User: My target is a DUF6906 domain-containing protein from Bacillus infantis, possibly just one domain of it. The binder is an antibody Fv.

Target sequence: MSEEKKKRNKSEFPRWIELTYYDEKTGGILKYTGSAGDPNALFNLFDRLNLRKADVVQIFSNEHLIGEEEKNKLFDWVDKKRREKAEQMKNGKSPSRKQKEALQQANLDPAKHLIVKNLTKELHVINIETQRVAVIPA

Starting design: VH: EVQLVESGGGLVQPGGSLRLSCAASGFTFSSYRMHWVRQAPGKGLEWVGAIKPDDGTTNYADSVKGRFTISADTSKNTAYLQMNSLRAEDTAVYYCARQTKGGIARRFDYWGQGTLVTVSS VL: DIQMTQSPSSLSASVGDRVTITCRASQVIFKFLAWYQQKPGKAPKLLIYAADKLESGVPSRFSGSGSGTDFTLTISSLQPEDFATYYCQQAYSPLRTFGQGTKVEIK

Folding the sequences together gives this model.
Amino acid sequence: MSEEKKKRNKSEFPRWIELTYYDEKTGGILKYTGSAGDPNALFNLFDRLNLRKADVVQIFSNEHLIGEEEKNKLFDWVDKKRREKAEQMKNGKSPSRKQKEALQQANLDPAKHLIVKNLTKELHVINIETQRVAVIPA
Amino acid sequence: EVQLVESGGGLVQPGGSLRLSCAASGFTFSSYRMHWVRQAPGKGLEWVGAIKPDDGTTNYADSVKGRFTISADTSKNTAYLQMNSLRAEDTAVYYCARQTKGGIARRFDYWGQGTLVTVSS
Amino acid sequence: DIQMTQSPSSLSASVGDRVTITCRASQVIFKFLAWYQQKPGKAPKLLIYAADKLESGVPSRFSGSGSGTDFTLTISSLQPEDFATYYCQQAYSPLRTFGQGTKVEIK
């Protein structure tokens, strides 16, 4: 149980990502290396680079070269997450007084966040300036 | 219809200055990188430089860096090549070209007809 | 600076011949290579992009191949209208460079 659980966590995440991609700002081909500890971190990595599938020359994940089919699935997932983020920005709610206190305790600015999920043990919040999602204790 | 029209070429003495224009029509000018390419008489193509009109980012060939400046006026859909401290080896036909969008598929899909610059005493 | 070396510098061929032009990059550029055709007194015309993609409206007798540093433009059956100078261009760097050109003369 313990060994298999550690092995599963290691095999899924963290992921070491190496990207060769076209950078629209510089007009050049750049290489980026970074890691992601979980799926939200993986999305934030891709979203921070603002990459479309058409801009990516090649991807390595944990030193494995990603084939075209896997690349398509990855960007379908990224595009889904982008649409969800856009909906959250549009439909997110201003925090209540209690939720502002929860944001402050998590060292987040209540004036810059919207509530996108209000669950029993956690809040899902989005930063209106960076559009990044975070999960904090309720 | 995409069109690029260069103008401003002519005869100029060494050490002089000249400004070329590339008037664009038929596409959203601000979103396409624009390039200057020159060709000396009887010689091959030589890339000169580029601009991204929406933020003004430029790149230059070493042969012209410090002497040439590329700019763009998005309200006029026009790119400019300001050439200073001109030399005889700058004598060429100067083309402007549009770079396509799509990073890995990028290419110069439209070119102007060119404008001749002659640097001679 | 990425140097692009074309060969040959010129060639003569007959209508119907298969013509091959090569281009070598001084560093790996993956498939970021374009081929242009230029006729006397005219602006260059794009033929091939991404090493092997045919631009819309270009005859299928033109083809490109290669990846990395070595690239080839092929004209499968030379036509009279193919008399021109051909240039490769690396599109890898924001600092573009062209090959020296290959002049194709029809016998």
């Amino acid at each position: 149980m313990s060994e298999e659980k550690k092995k599963r966590n290691k095999s899924e995440f963290p992921r070491w990502i190496e990207l060769t991609y076209y950078d629209e700002k510089t007009g050049g081909i750049l290489k980026y290396t970074g890691s992601a500890g979980d799926p939200n971190a993986l999305f934030n990595l891709f979203d921070r680079l603002n990459l479309r599938k058409a801009d990516v020359v090649q991807i390595f994940s944990n030193e494995h070269l990603i084939g075209e089919e896997e690349k398509n699935k990855l960007f379908d997932w990224v595009d889904k997450k982008r649409r969800e983020k856009a909906e959250q920005m549009k439909n997110g709610k201003s925090p209540s007084r209690k939720q502002k206190e929860a944001l402050q305790q998590a060292n987040l600015d209540p004036a810059k966040h919207l509530i996108v999920k209000n669950l029993t043990k956690e809040l899902h919040v989005i930063n209106i300036e960076t559009q990044r999602v975070a999960v904090i204790p309720a | 219809e995409v069109q690029l029209v260069e103008s401003g070429g002519g005869l100029v003495q060494p050490g002089g200055s000249l400004r070329l224009s590339c008037a664009a029509s038929g596409f959203t000018f601000s979103s396409y990188r624009m390039h200057w390419v020159r060709q000396a008489p009887g010689k091959g193509l030589e890339w000169v430089g580029a601009i991204k009109p929406d933020d003004g980012t430029t790149n230059y060939a070493d042969s012209v860096k410090g002497r040439f400046t590329i700019s763009a006026d998005t309200s006029k859909n026009t790119a400019y090549l300001q050439m200073n401290s001109l030399r005889a080896e700058d004598t060429a036909v100067y083309y402007c070209a549009r770079q396509t969008k799509g990073g890995i598929a990028r290419r110069f899909d439209y070119w102007g007809q060119g404008t001749l610059v002659t640097v001679s005493s | 600076d990425i140097q692009m070396t074309q060969s040959p510098s010129s060639l003569s061929a007959s209508v119907g011949d298969r013509v091959t032009i090569t281009c070598r990059a001084s560093q790996v550029i993956f498939k970021f290579l374009a081929w242009y055709q230029q006729k006397p007194g005219k602006a260059p015309k794009l033929l091939i992009y991404a090493a092997d993609k045919l631009e819309s409206g270009v005859p299928s007798r033109f083809s490109g191949s290669g990846s990395g540093t070595d690239f080839t433009l092929t004209i499968s059956s030379l036509q009279p209208e193919d008399f021109a100078t051909y240039y490769c261009q690396q599109a890898y760097s924001p600092l573009r460079t062209f090959g020296q050109g290959t002049k194709v003369e029809i016998k």

Where does the antibody sit?

Reply: Its site spans target strands carrying Tyr22, Ile29 and Val57, and a loop carrying Glu24 and Lys25. Every structure and outcome here is predicted rather than measured. HC and LC mark the antibody's heavy and light chains, each numbered sequentially. The reference is the best design so far, initially your starting one.

User: What happens with HC Gly103 to Met and LC Pro94 to Val?

Reply: Predicted affinity decreases, so the reference stays. HC Gly103 in CDR-H3 grazes target Tyr22, Ala54 and Asp55, while LC Pro94 in CDR-L3 rests on target Gly27 and Gly28. The variant cannot be placed reliably. Glycine and proline both shape loops, so either mutation might disturb the fit.

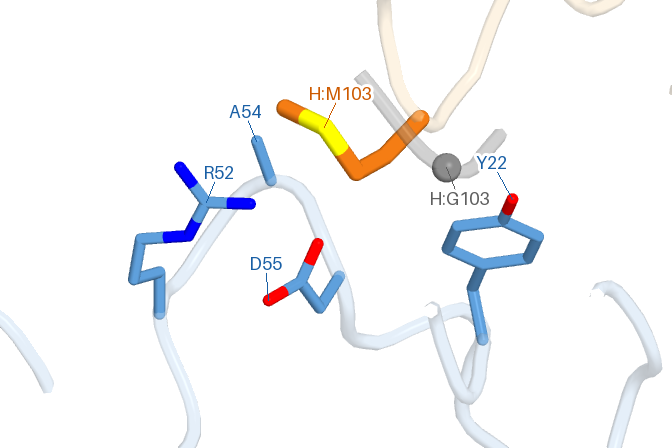
HC Gly103 to Met, with the old residue gray, the new one orange, and target Tyr22, Arg52, Ala54 and Asp55 blue. In every panel, a dashed line is a polar contact in that particular model; the discussion ignores those that don't recur across predictions.

User: And HC Arg33 to Met, HC Thr57 to Ser, LC Phe30 to Leu and LC Phe32 to Lys?

Reply: These are expected to hurt and are dropped. HC Arg33 in CDR-H1 forms a salt bridge with target Glu24 and hydrogen-bonds to target Tyr22 and the Glu24 and Lys25 backbone. HC Thr57 in CDR-H2 skims target Lys25. Both CDR-L1 phenylalanines lie against target Val57, and LC Phe32 also covers target Ile29. No dependable pose emerges, so lost polar bonds and poorer hydrophobic packing are only possible explanations.

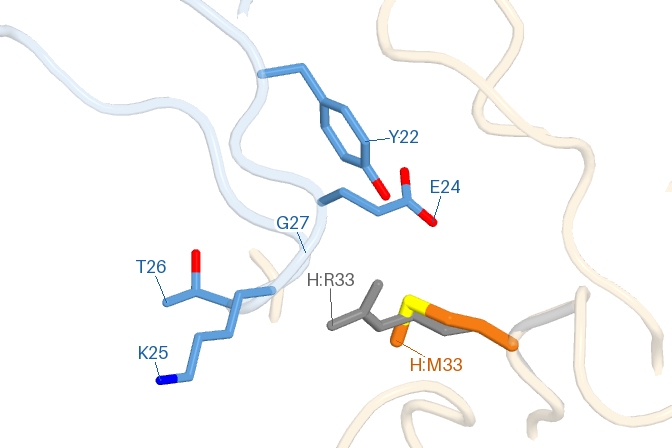
HC Arg33 to Met, overlaid on the earlier pose, near target Tyr22, Glu24 and Lys25.

User: What about HC Arg33 to Leu, HC Ile104 to Met, LC Phe30 to His and LC Pro94 to Leu?

Reply: The set is predicted to diminish binding, leaving the reference unchanged. HC Ile104 in CDR-H3 only brushes target Ala54 and Val57, but the other positions make firmer contacts, and leucine cannot reproduce arginine's side-chain hydrogen bonds. The new placement is uncertain, and no single mutation can be blamed.

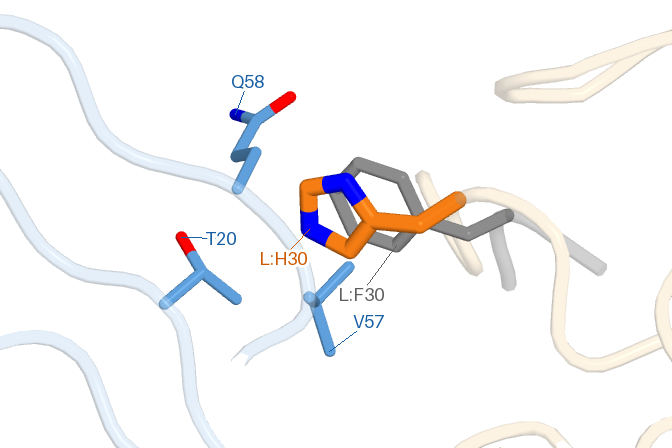
LC Phe30 to His beside target Thr20, Val57 and Gln58.

User: How about HC Gln99 to Glu, HC Thr100 to Ser, HC Gly102 to Tyr and LC Ala91 to Thr?

Reply: Predicted affinity increases greatly, and this design becomes the reference. The mutated residues' contacts do not explain it: HC Glu99 grazes target Tyr22 as glutamine does, HC position 102 loses a faint touch on target Arg52, and the others have no lasting contact before or after. Nearby, HC Ile104 now presses against target Tyr22 and Asp55, and HC Arg106 hydrogen-bonds to that tyrosine. Together, the mutations may settle CDR-H3 into a better shape.

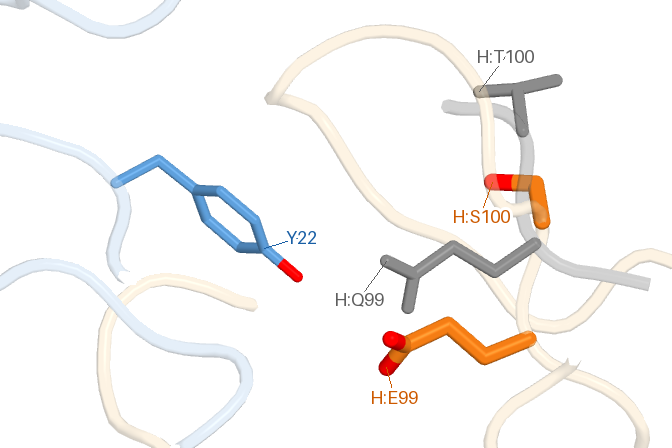
HC Gln99 to Glu and HC Thr100 to Ser near target Tyr22.

User: What does LC Phe32 to Leu do?

Reply: It is predicted to boost binding and joins the reference. Leucine keeps the contact with target Ile29 but gives up Val57. HC Ile104 leaves target Tyr22 and gains a backbone-to-backbone hydrogen bond with target Ala54, while LC Pro94 settles against target Gly27. A smaller hydrophobic side chain may let neighboring loops seat better.

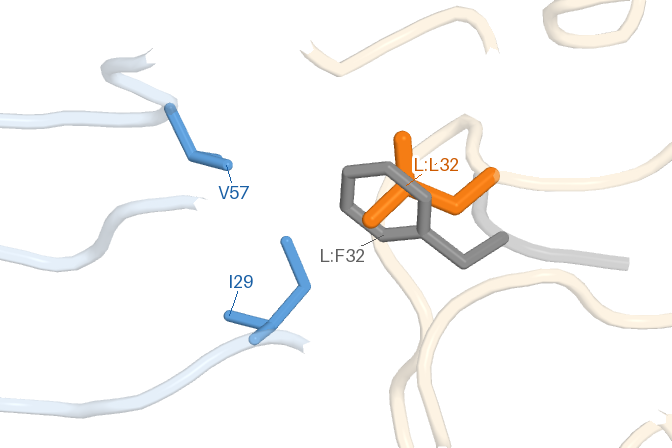
LC Phe32 to Leu beside target Ile29 and Val57.

User: And HC Glu99 to Gln, HC Ser100 to Thr, HC Tyr102 to Gly and LC Leu32 to Ala?

Reply: This design is predicted to destabilize the complex and is set aside. Alanine hardly reaches target Ile29, HC Ile104 loses its packing against target Asp55, and HC Arg106 loses its hydrogen bond to target Tyr22. HC Gln99 bonds to that tyrosine and HC Arg33 regains its salt bridge with target Glu24, apparently without compensating. The shorter side chain, the CDR-H3 reversions or both could be responsible.

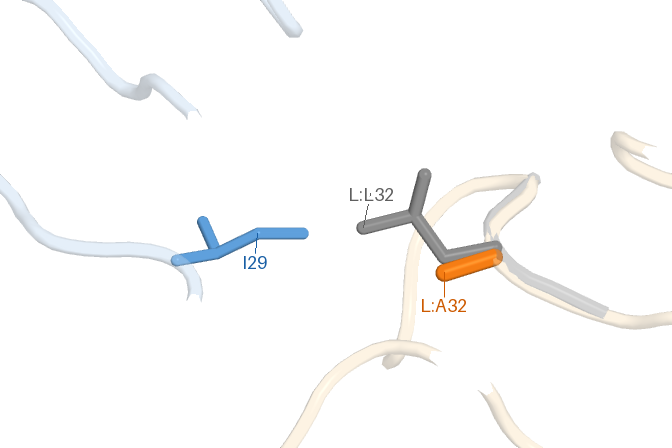
LC Leu32 to Ala near target Ile29, with the old binder overlaid on the new pose.

User: What follows from HC Arg33 to Leu and HC Arg106 to Gln?

Reply: Predicted affinity decreases sharply, so both arginines stay. In the reference, HC Arg33 bonds to the target's Glu24 and Lys25 backbone. HC Arg106 lies against target Tyr22, hydrogen-bonds to it and pairs with the charge of target Glu24. The variant docks differently, with HC Leu33 against target Trp16 and Thr33, and HC Gln106 contacting target Lys31 and Thr33. This suggests that one or both arginines anchor the original pose.

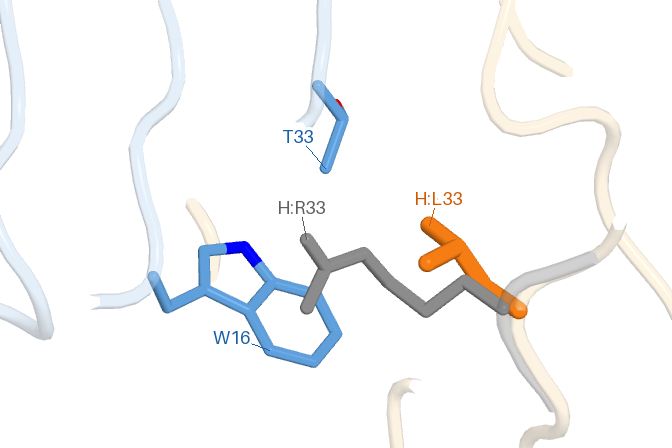
HC Arg33 to Leu near target Trp16 and Thr33, with the old binder overlaid on the new pose.

User: What about HC Lys52 to Gln, HC Thr57 to Ile, HC Ile104 to Trp and LC Tyr92 to Phe?

Reply: Together they are expected to hurt, and none is kept. HC Lys52 in CDR-H2 rests against target Glu24 and Lys25, whereas glutamine makes no lasting contact. HC Ile57 still skims target Lys25, and HC Trp104 and LC Phe92 preserve their predecessors' packing and backbone bonds. Losing a positive charge beside target Glu24 is a plausible cause, though it is not isolated.

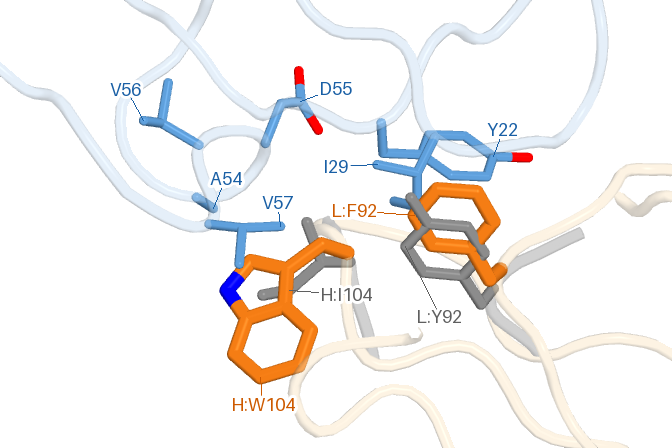
HC Ile104 to Trp and LC Tyr92 to Phe among target Tyr22, Ile29, Ala54, Asp55 and Val57.

User: How does HC Ala105 to Gly fare?

Reply: It is predicted to diminish binding, so alanine remains. Neither residue steadily contacts the target. Elsewhere, HC Glu99 bonds to target Tyr22 and HC Arg106 pairs with target Asp55, but LC Pro94 leaves target Thr26 and LC Arg96 loses its hydrogen bond to the target's Gly27 backbone. Glycine may loosen CDR-H3 and shift its neighbors.

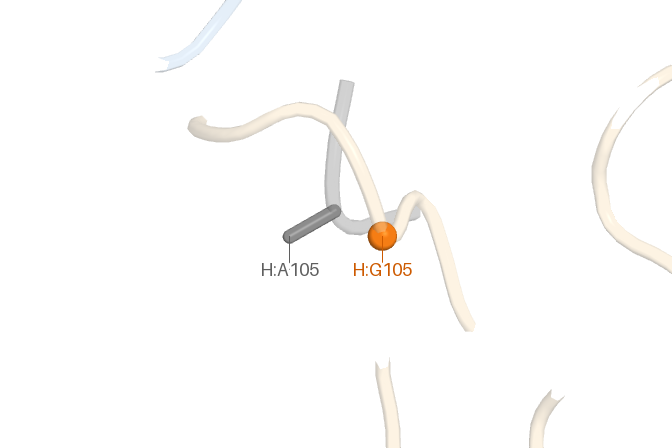
HC Ala105 to Gly, with the old binder overlaid on the new pose and no target residue close enough to draw.

User: And HC Thr57 to Glu with LC Arg96 to Leu?

Reply: The pair is predicted to destabilize the complex severely and is discarded. HC position 57 grazes target Lys25 either way, but leucine in CDR-L3 cannot replace arginine's bond to target Gly27. HC Arg106 takes up that backbone and loses its polar bonds to target Tyr22 and Glu24, while LC Phe30 leaves target Gln58. LC Arg96 may therefore organize a wider network, although the glutamate could contribute to the loss.

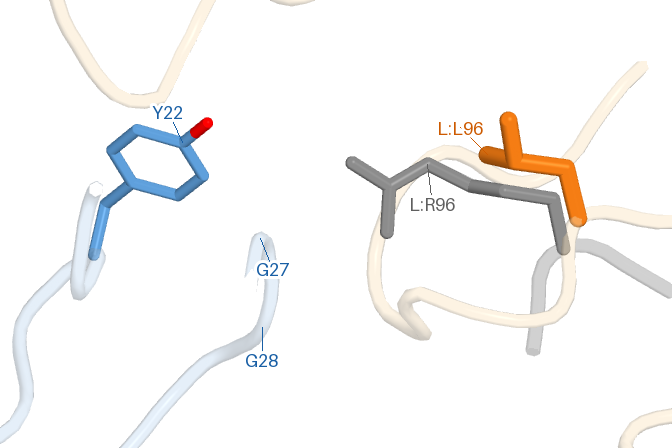
LC Arg96 to Leu near target Tyr22, Gly27 and Gly28.

User: What does LC Tyr92 to Trp do?

Reply: Predicted affinity decreases, and tyrosine stays. Both residues lie against target Ile29 and share a backbone hydrogen bond with it. Tryptophan also reaches target Thr20, which LC Phe30 gives up, and HC Glu99 bonds to target Tyr22. The larger ring may simply displace a useful neighbor.

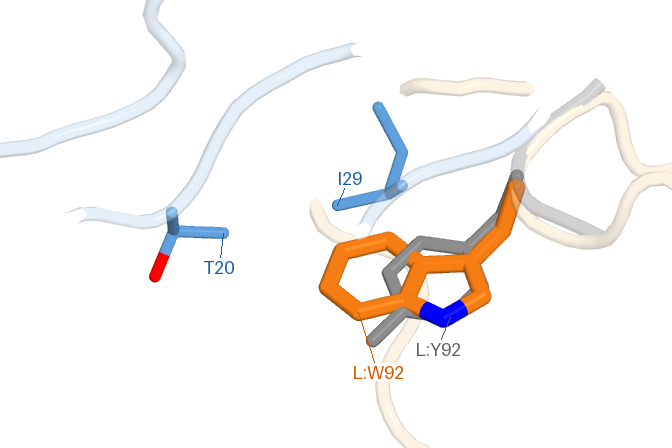
LC Tyr92 to Trp beside target Thr20 and Ile29.

User: What about HC Arg33 to His?

Reply: That is expected to hurt, so the reference holds. Arginine's hydrogen bonds to the target's Glu24 and Lys25 backbone give way to faint contact with target Tyr22 and Glu24. Histidine is probably too short to bond to the loop in the same way.

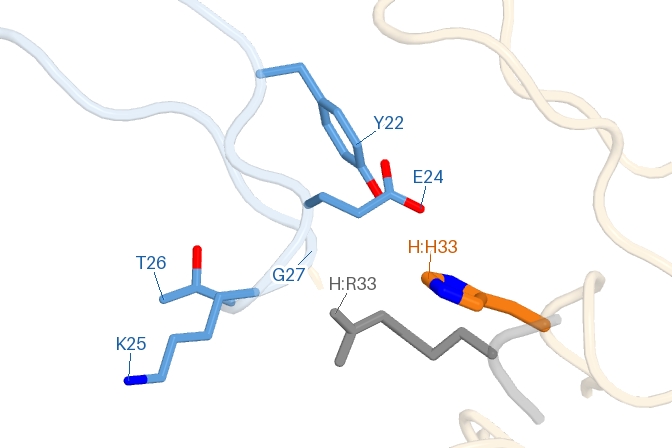
HC Arg33 to His near target Tyr22, Glu24 and Lys25.

User: And LC Phe30 to Gln?

Reply: The mutation is predicted to diminish binding and is not retained. Phenylalanine covers target Thr20, Val57 and Gln58, which glutamine merely brushes. HC Glu99 gains a bond to target Tyr22 and HC Arg106 a salt bridge with target Asp55, but the broad hydrophobic ring seems to matter more.

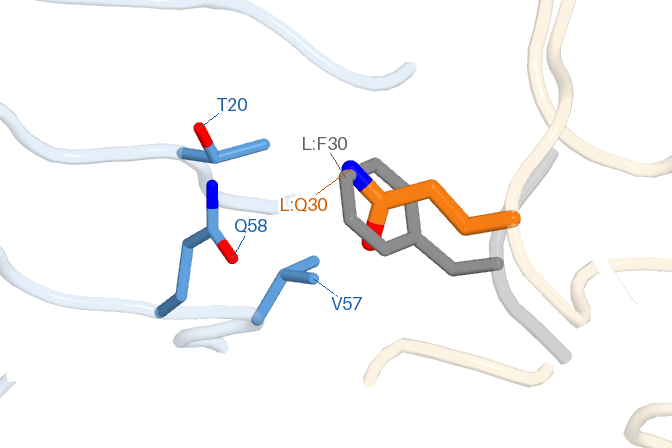
LC Phe30 to Gln beside target Thr20, Val57 and Gln58.

User: How about HC Tyr102 to Gly with LC Ser93 to Gly?

Reply: This design is predicted to stabilize the complex and becomes the reference. HC Gly102 grazes target Ala54, whereas tyrosine has no lasting contact, and LC position 93 skims target Gly27 and Gly28 either way. HC Ile104 loses its packing against target Val57, as does LC Pro94 against target Thr26 and Gly28. The contacts do not explain the gain.

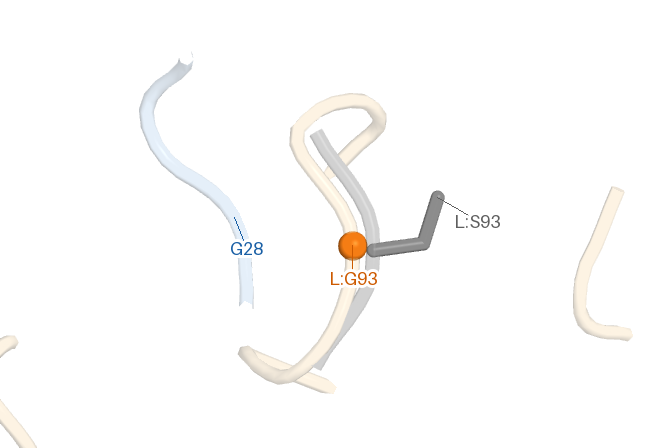
LC Ser93 to Gly near target Gly28.

User: Which design is best overall?

Reply: The current reference, whose predicted binding is far better than the starting design's, with moderate confidence in its interface. It carries HC Gln99 to Glu, HC Thr100 to Ser, LC Phe32 to Leu, LC Ala91 to Thr and LC Ser93 to Gly.

Final design: VH: EVQLVESGGGLVQPGGSLRLSCAASGFTFSSYRMHWVRQAPGKGLEWVGAIKPDDGTTNYADSVKGRFTISADTSKNTAYLQMNSLRAEDTAVYYCARESKGGIARRFDYWGQGTLVTVSS VL: DIQMTQSPSSLSASVGDRVTITCRASQVIFKLLAWYQQKPGKAPKLLIYAADKLESGVPSRFSGSGSGTDFTLTISSLQPEDFATYYCQQTYGPLRTFGQGTKVEIK

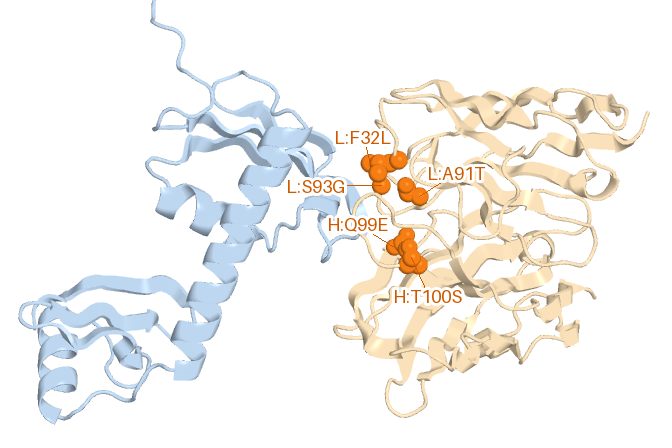
The final complex, with the target pale blue, the binder pale orange and side chains that differ from the start as orange spheres.

User: What does this target want from a binder?

Reply: The predictions favor long, positively charged side chains around the target's Tyr22 to Gly27 stretch. HC Arg33 and LC Arg96 donate hydrogen bonds to its backbone, HC Lys52 rests against target Glu24, and HC Arg106 lies on target Tyr22.

Alongside these, they favor hydrophobic side chains of fitting size: LC Phe30 over target Thr20, Val57 and Gln58, LC Leu32 and LC Tyr92 on target Ile29, and HC Ile104 against target Asp55 and Val56. Backbone hydrogen bonds also tie LC Tyr92 to target Ile29 and HC Ile104 to target Ala54.

They disfavor histidine at HC 33, glycine at HC 105, glutamine at LC 30 and tryptophan at LC 92. Replacing HC Lys52, HC Arg106 or LC Arg96 also looks risky, though that evidence comes only from combined mutations.